The target was a GntR-type helix-turn-helix domain protein, from a family of bacterial transcription regulators. The antibody Fv was modelled across a target loop and the helix preceding it, a surface of mixed charges and exposed backbone.

Target sequence: MSFDFLPDKPIYQQLIDRITGDLIRGALQPGEKLPSVREYAVEAGVNANTMQRVYKELEGMGITETKRGQGTFVTENAERLGQLREEKKAQLIDDFIRNIEALGFTEEEIAESMTRRRQP

Starting antibody: VH: QVQLVQSGAEVKKPGASVKVSCKASGYTFTDFVIHWVRQAPGQGLEWMGYINPKSGFTKYNEKFRGKATMTSDTSASTAYMELSSLRSDDTAVYYCARRGLGRGSFAYWGQGTTVTVSS VL: DIVMTQSPSTLSASVGDRVTITCKASQDISKYLAWYQQKPGKAPKLLISDASSLQSGVPSRFSGSGSGTEFTLTISSLQPDDFATYFCQQVYIPPLTFGQGTKLEIK

In silico complex, binder last:
């Protein structure tokens, strides 16, 4: 059974989001080995070219490292992984703010609503 | 073949400590974290935490913080879990486990180590 | 912590029956769910990863489904070897919690 992908985002981006999400949540650890491109392509139900793009992009982001003859691993660069966490948080906040401003909401009224949402 | 072989059963008195070993073979030990899972008699499974043998980083289930200490010896391809200040309710089978490729499901398990704490 | 709730706790069935075990997560875990089989005195055995992906060597009568908060394990035609305890586990965010288990007994 392959992964269920949403139609409104590119498949390679959804795969990148899955791997980066695993790291942020702590389910995947620095230095751990990832499947080969071929292995993960079969598991996810995507062609090898799509998975190859995913791995290239992850390496370009400094999140993974390929070690010749050994495979692809999550980086052990704690500073980069900390940056990833903050970058994803900032991106989500920016997207949220942009969307609420497009509808004319103020940050003040949204902050009030968020406070009310947390109350029992 | 990936194998995780654990040390033998232990009988301890309250207040003692015990160190359970988990020797890995069939793969490069530092490529994967080792998880620890406990099962009290007649009970379900509880995730205790993991150790990353490459870095020594550990993450504990808060329930076991201060009770369990996870270490590893990369030259021996062995992970360890020490339980301190043992009580009768620490009586359980303790498993080590490793994820499979892809997702984080535990494809490989040790045979389990029974620790009995008798008062 | 994500609470995993299995139902039923005990299930009696006969060889040839179709059985379904349910696992409910206290929050959305996408498809980050594993199913394990455990026989007395033995370590758990992984049956299904990613909610529906059957492990190599596991008979095709086992299947998993679900996403988000509700998941099912189905055995389409019980065999004698299938009487065991079954556990679900979320592998989404630590602590990687298990359900309390479902004991499948011969009727």
């Amino acid at each position: 059974m392959s992964f269920d992908f949403l139609p409104d985002k590119p498949i390679y981006q959804q795969l990148i989001d899955r791997i980066t999400g695993d790291l942020i949540r702590g389910a995947l650890q620095p230095g751990e080995k990832l499947p080969s491109v071929r292995e993960y392509a079969v598991e996810a139900g995507v062609n090898a070219n799509t998975m190859q793009r995913v791995y290239k992009e992850l390496e370009g982001m400094g999140i993974t490292e390929t070690k010749r003859g050994q495979g692809t691993f999550v980086t052990e660069n704690a500073e980069r992984l900390g940056q990833l966490r903050e970058e994803k948080k900032a991106q989500l906040i920016d997207d949220f703010i942009r969307n609420i401003e497009a509808l004319g909401f103020t940050e003040e009224e949204i902050a009030e609503s968020m406070t009310r949402r947390r109350q029992p | 073949q990936v194998q995780l072989v654990q040390s033998g059963a232990e009988v301890k008195k309250p207040g003692a400590s015990v160190k359970v070993s988990c020797k890995a073979s069939g793969y490069t030990f530092t490529d994967f974290v080792i998880h620890w899972v406990r099962q009290a008699p007649g009970q379900g499974l509880e995730w205790m935490g993991y150790i990353n043998p490459k870095s020594g980083f550990t993450k504990y289930n808060e329930k076991f913080r201060g009770k369990a200490t996870m270490t590893s010896d990369t030259s021996a391809s062995t992970a360890y879990m020490e339980l301190s200040s043992l009580r009768s309710d620490d009586t359980a089978v303790y498993y080590c486990a490793r994820r499979g490729l892809g997702r984080g499901s535990f494809a490989y398990w040790g045979q389990g180590t029974t620790v009995t704490v008798s008062s | 912590d994500i609470v995993m709730t299995q139902s039923p706790s005990t299930l009696s069935a006969s060889v040839g029956d179709r059985v379904t075990i349910t696992c409910k997560a206290s929050q959305d875990i996408s498809k980050y769910l594993a199913w394990y089989q455990q026989k007395p005195g033995k370590a758990p055995k992984l049956l299904i990863s990613d909610a529906s992906s059957l492990q190599s060597g596991v008979p095709s009568r086992f299947s998993g489904s679900g996403s988000g908060t509700e998941f099912t394990l189905t055995i389409s035609s019980l065999q004698p070897d299938d009487f065991a305890t079954y556990f679900c586990q979320q592998v989404y965010i630590p602590p990687l919690t298990f359900g309390q288990g479902t004991k499948l007994e011969i009727k």

All structures and binding outcomes here were computed, and none was measured. Numbering is sequential along each chain; antibody residues are marked heavy or light, and the rest are the target's.

## Round 1: heavy 103

Asparagine went in place of heavy Arg103, which sat in CDR-H3 near the similarly charged target Arg18. The mutation strengthened predicted binding and entered the parent sequence. The asparagine hydrogen-bonded to Glu43, although heavy Phe57 and light Tyr32 lost some packing. Trading repulsion for a polar contact probably helped.

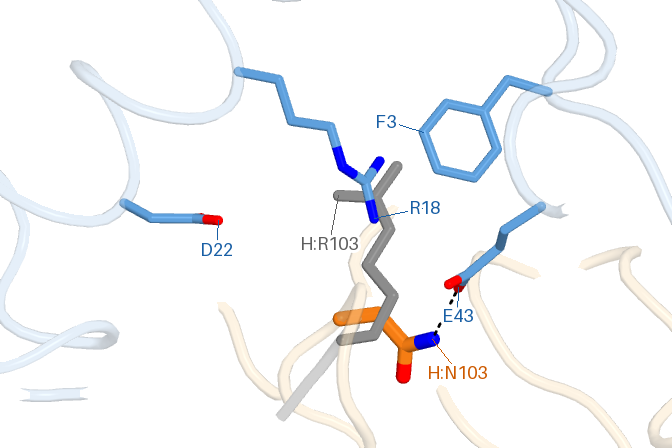
Asparagine (orange) in place of heavy Arg103 (gray), with target Phe3, Arg18, Asp22 and Glu43 in blue. These views use one predicted model apiece and draw its polar contacts as dashes; only those that persist from model to model count as bonds in the text.

## Round 2: heavy 103

Phenylalanine was tried in place of heavy Asn103, the partner of Glu43. The antibody was predicted to hold on more loosely than the parent sequence. The ring lay against Leu28, Leu34, Pro35 and Tyr40, but that apparently did not repay the lost hydrogen bond.

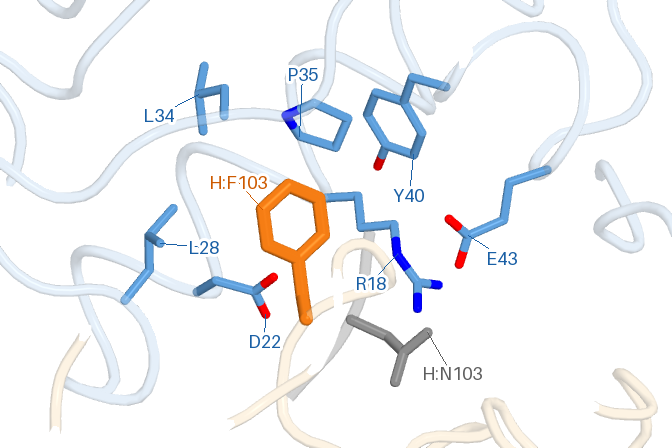
Phenylalanine in place of heavy Asn103, with target Leu28, Leu34, Pro35, Tyr40 and Glu43.

## Round 3: heavy 102

Serine went in place of heavy Gly102, which only grazed Arg18, Pro35, Tyr40 and Glu43. Computed binding rose, and the serine was kept. It hydrogen-bonded to Glu43, suggesting that a small donor suited this carboxylate.

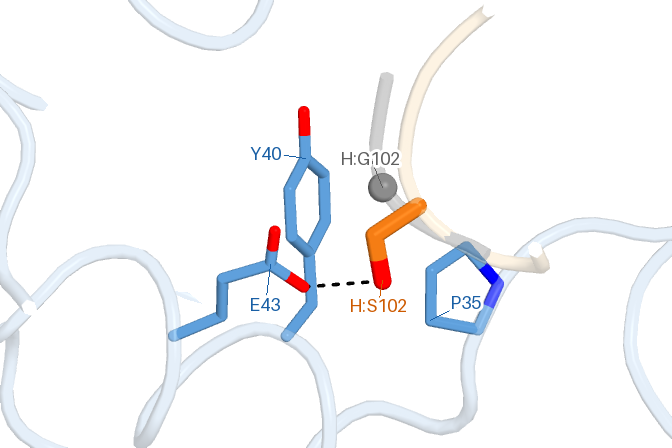
Serine in place of heavy Gly102, with target Pro35, Tyr40 and Glu43.

## Round 4: light 50

Glutamine took the place of light Asp50 in CDR-L2, by now salt-bridged to Arg18. This variant was expected to bind less tightly than the parent sequence. Glutamine hydrogen-bonded to Arg18 and Glu43 and rested against Phe3, while heavy Ser102 and light Tyr32 gained contacts. The charge pair seems to have been worth more than all of these.

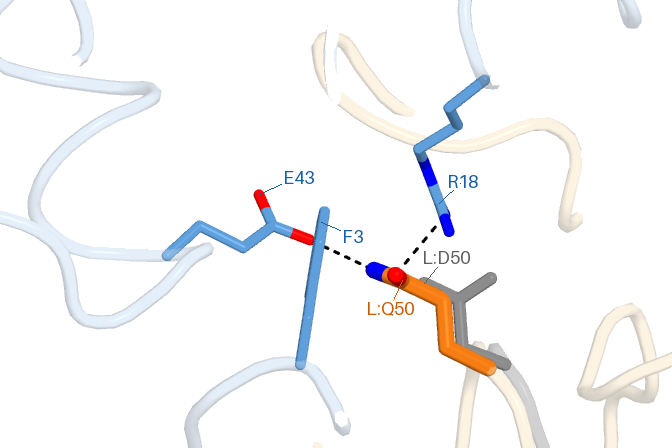
Glutamine in place of light Asp50, with target Phe3, Arg18 and Glu43.

## Round 5: heavy 103

Arginine returned in place of heavy Asn103, which now merely brushed Arg18 and Glu43. The modelled grip neither tightened nor loosened, and asparagine stayed. Arginine formed a salt bridge with Glu43 and reached Phe3 and the Ser2 backbone, but repulsion from Arg18 may have cancelled those gains.

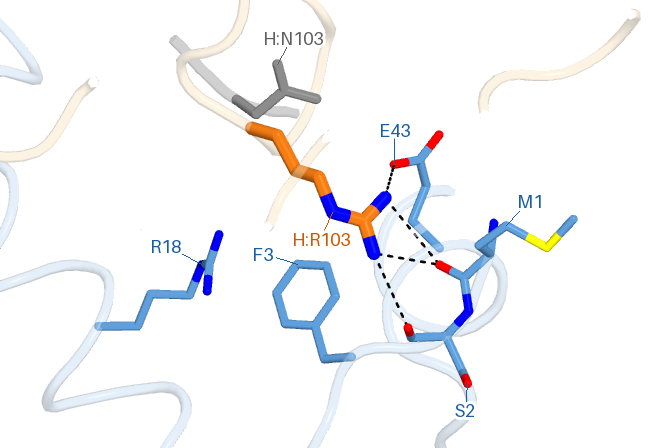
Arginine in place of heavy Asn103, with target Ser2, Phe3, Arg18 and Glu43.

## Round 6: heavy 99 and light 94

Isoleucine went in place of heavy Arg99, and alanine in place of light Pro94. The CDR-H3 arginine had a salt bridge to Glu32 and a hydrogen bond to the Lys33 backbone; the CDR-L3 proline rested on Gly26. Predicted engagement fell far below that of the parent sequence. The antibody could not be placed reliably. Losing the arginine's polar bonds was a plausible cause, though neither mutation was tested alone.

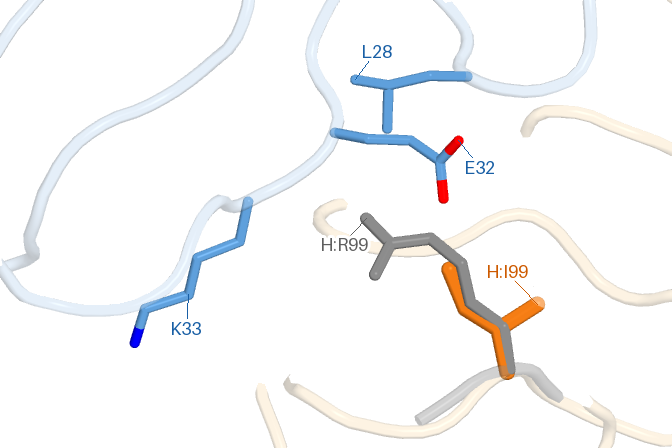
Isoleucine in place of heavy Arg99, overlaid on the parent's pose, with target Leu28, Glu32 and Lys33.

## Round 7: heavy 57 and light 93

Methionine was put in place of heavy Phe57, which skimmed Gln29, and tyrosine in place of light Ile93, which leaned on Arg25. Together they weakened predicted binding. Methionine found no lasting contact, tyrosine still met Arg25, and light Pro94 lost its packing against Gly26. The bulkier ring may have disturbed CDR-L3, but the two effects could not be separated.

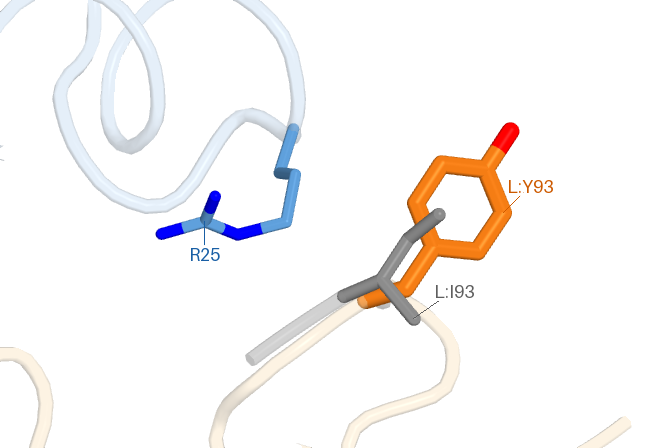
Tyrosine in place of light Ile93, with target Arg25.

## Round 8: heavy 32 and 33

CDR-H1 received aspartate in place of heavy Phe32 and tyrosine in place of heavy Val33. The phenylalanine had lain against Lys33, and the valine against Gln29 and Glu32, with a backbone hydrogen bond to the latter. The modelled hold became far looser than the parent's. No dependable pose emerged; an added acid near Glu32, crowding by tyrosine, or both might have been responsible.

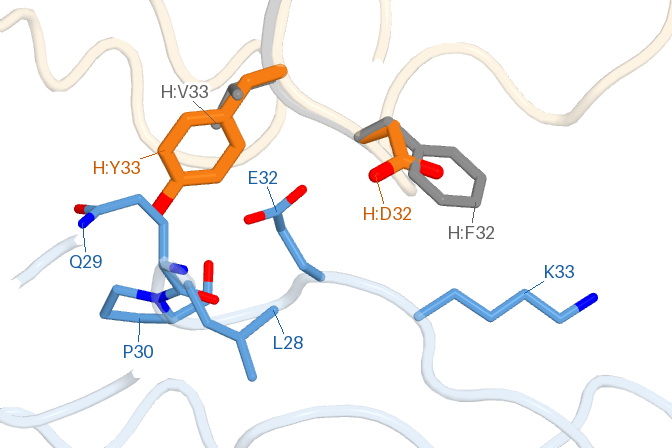
Aspartate and tyrosine in place of heavy Phe32 and Val33, overlaid on the parent's pose, with target Gln29, Glu32 and Lys33.

## Round 9: heavy 33

Alanine alone went in place of heavy Val33, trimming the side chain that met Gln29 and Glu32. Computed binding went down. The backbone hydrogen bond survived while the packing disappeared, so valine's branched side chain probably mattered in itself.

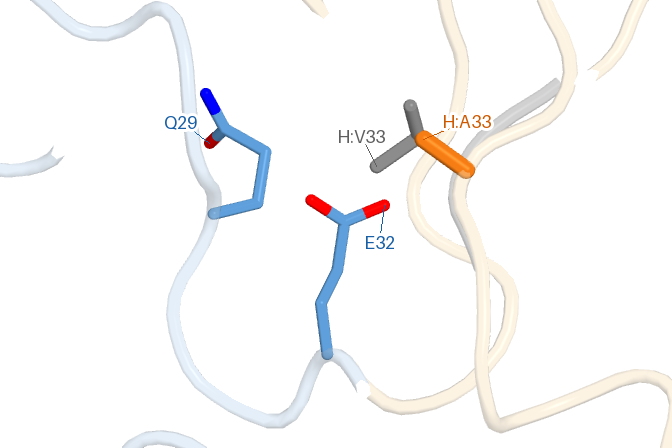
Alanine in place of heavy Val33, with target Gln29 and Glu32.

## Round 10: heavy 99 and light 31

Glutamine was tried in place of heavy Arg99, the partner of Glu32 and Lys33, with asparagine in place of light Lys31, now only grazing Asp4. The variant was expected to bind far less tightly than the parent sequence. Its position was too uncertain to read contacts from, but neutral glutamine could not have preserved the salt bridge, a likely cost.

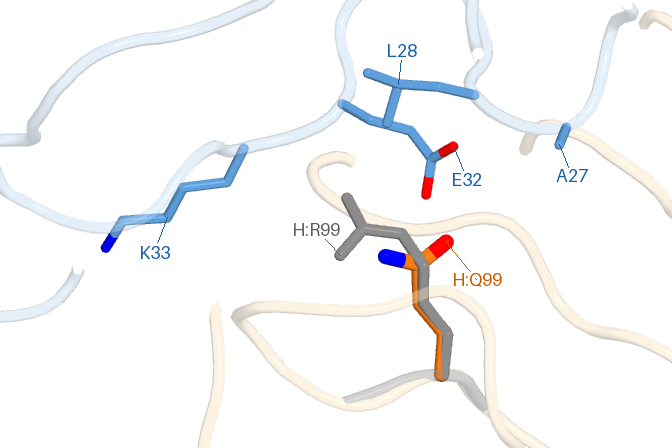
Glutamine in place of heavy Arg99, overlaid on the parent's pose, with target Ala27, Leu28, Glu32 and Lys33.

## Round 11: heavy 103

Phenylalanine again went in place of heavy Asn103, which, beside heavy Ser102, scarcely reached Arg18 and Glu43. The predicted grip stayed about the same, and the mutation was not kept. The ring met Phe3, and light Tyr32 regained contacts with Asp22. Unlike in round 2, serine supplied the parent's bond to Glu43, probably making asparagine easier to replace.

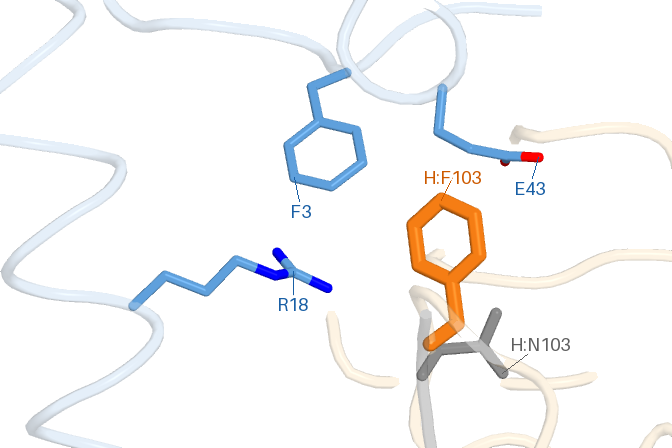
Phenylalanine in place of heavy Asn103, with target Phe3, Arg18 and Glu43.

## Round 12: heavy 54

Valine took the place of heavy Lys54 in CDR-H2. The lysine had hydrogen-bonded to the Gly31 backbone and lain along Gly31 and Glu76, close to the positive Lys67. Modelled engagement was greatly reduced. Valine only just reached Glu76, suggesting that lysine's length and amino group outweighed any repulsion.

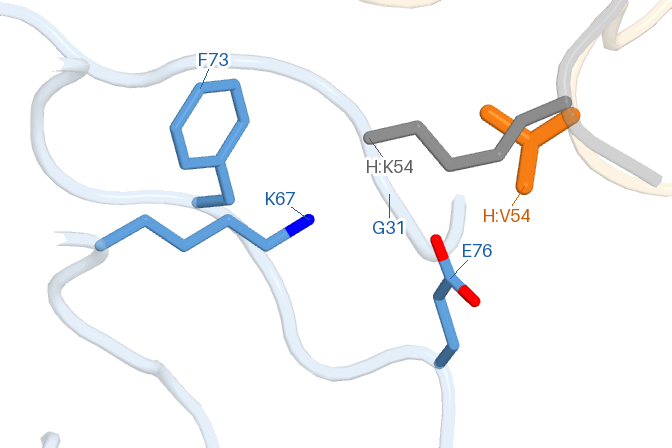
Valine in place of heavy Lys54, with target Gly31, Lys67, Phe73 and Glu76.

## Round 13: heavy 31 and light 50

Tyrosine went in place of heavy Asp31, and valine in place of light Asp50. The former aspartate had bonded backbone to backbone with Lys33 and nestled against Lys33 and Phe73; the latter had paired with Arg18. The mutations sharply weakened predicted binding and left no trustworthy pose. Removing acids beside two basic target residues may explain this, though each one's share was unknown.

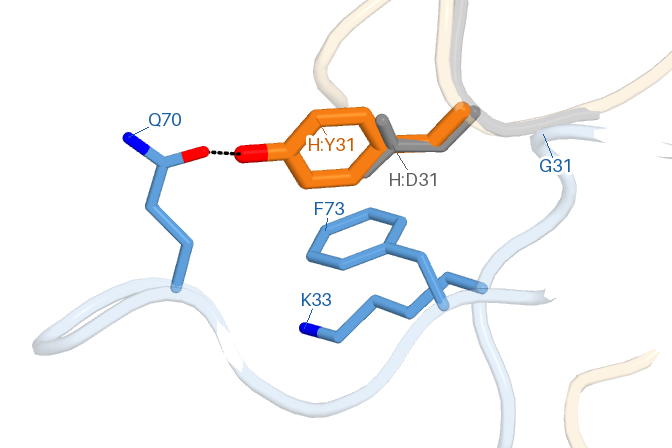
Tyrosine in place of heavy Asp31, overlaid on the parent's pose, with target Gly31, Lys33, Gln70 and Phe73.

## Round 14: heavy 57

Serine was put in place of heavy Phe57, the CDR-H2 ring skimming Gln29. The antibody was predicted to hold on about as tightly as the parent sequence, which was retained. Serine made no persistent contact, so the ring apparently contributed little. That pointed tentatively to the light-chain tyrosine as the trouble in round 7.

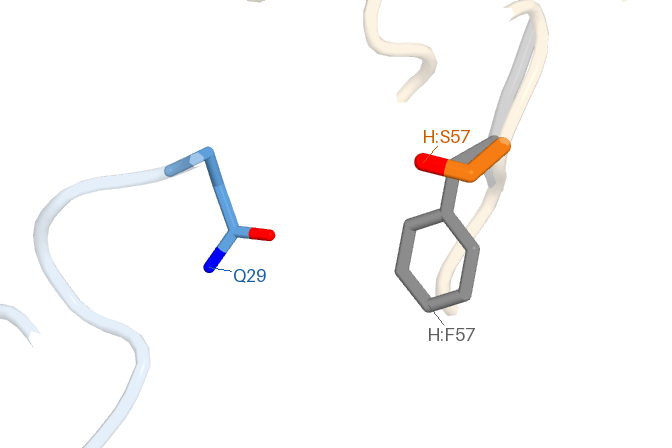
Serine in place of heavy Phe57, with target Gln29.

## Round 15: heavy 52 and light 94

Alanine went in place of heavy Asn52, which hydrogen-bonded to the Pro30 backbone, and glutamine in place of light Pro94, which sat against Gly26. Computed binding declined. Alanine had no stable partner, while glutamine bonded to the Gly26 backbone. The new bond seemingly could not cover the combined loss of the old bond and the proline's packing.

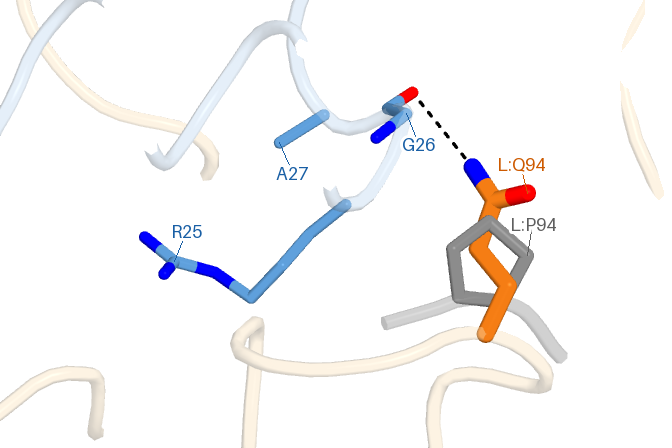
Glutamine in place of light Pro94, with target Arg25, Gly26 and Ala27.

## Round 16: light 31 and 96

Asparagine went in place of light Lys31 in CDR-L1, and phenylalanine in place of light Leu96 in CDR-L3. The lysine had brushed Asp4, and the leucine had no consistent target contact. The variant was expected to bind more tightly and became the parent sequence. Asparagine hydrogen-bonded to Arg18, phenylalanine reached Ala27, and light Tyr32 re-engaged Asp22, although heavy Ser102 lost its bond to Glu43. A neutral partner for Arg18, added packing, or both could have helped. Since this asparagine also appeared in round 10, the loss of heavy Arg99 looked the likelier cause there.

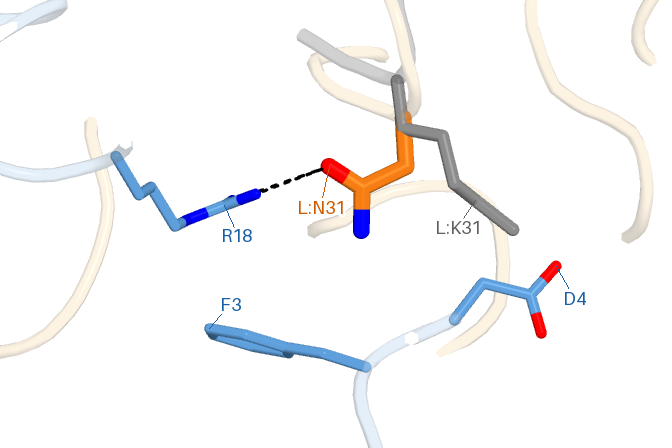
Asparagine in place of light Lys31, with target Phe3, Asp4 and Arg18.

## What the predictions favored

The round 16 design was the best overall, with a confidently modelled interface and far better predicted binding than the start. It carried heavy Ser102 and Asn103 and light Asn31 and Phe96.

Final antibody: VH: QVQLVQSGAEVKKPGASVKVSCKASGYTFTDFVIHWVRQAPGQGLEWMGYINPKSGFTKYNEKFRGKATMTSDTSASTAYMELSSLRSDDTAVYYCARRGLSNGSFAYWGQGTTVTVSS VL: DIVMTQSPSTLSASVGDRVTITCKASQDISNYLAWYQQKPGKAPKLLISDASSLQSGVPSRFSGSGSGTEFTLTISSLQPDDFATYFCQQVYIPPFTFGQGTKLEIK

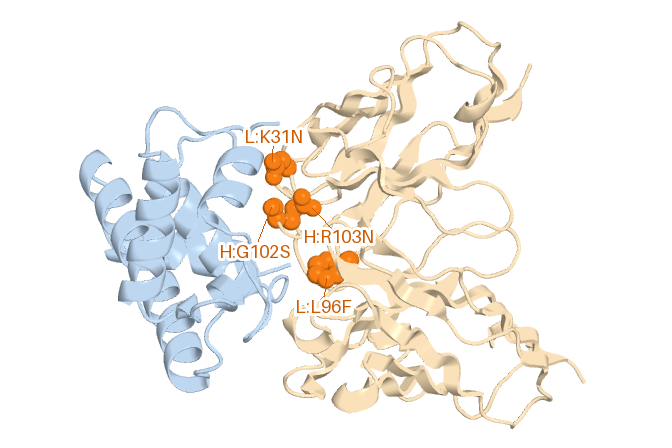
The whole final complex, with the target pale blue, the antibody pale orange and side chains that differ from the start as orange spheres.

The predictions favored preserving the heavy chain's hold on the target loop from Gln29 to Lys33: arginine at heavy 99 for Glu32, lysine at heavy 54 for the Gly31 backbone, and valine at heavy 33 for close packing. Heavy Asp31, Phe32 and Asn52 and light Ile93 and Pro94 also looked worth keeping, although they, like heavy Arg99, were changed only in double mutants. Heavy Tyr50 and light Tyr32 and Tyr92 made hydrogen bonds but were never varied.

Around Arg18, the models preferred an acid at light 50 and accepted a neutral amide at light 31, which was favorable together with an aromatic ring at light 96 against Ala27. Glu43 was best served by small hydrogen-bond donors at heavy 102 and 103. Heavy 57 tolerated serine, and heavy 103 became permissive once serine sat beside it. The predictions argued against shortening the side chains that anchored the target loop, and against giving up a salt bridge or an established hydrogen bond merely to touch more of the surface.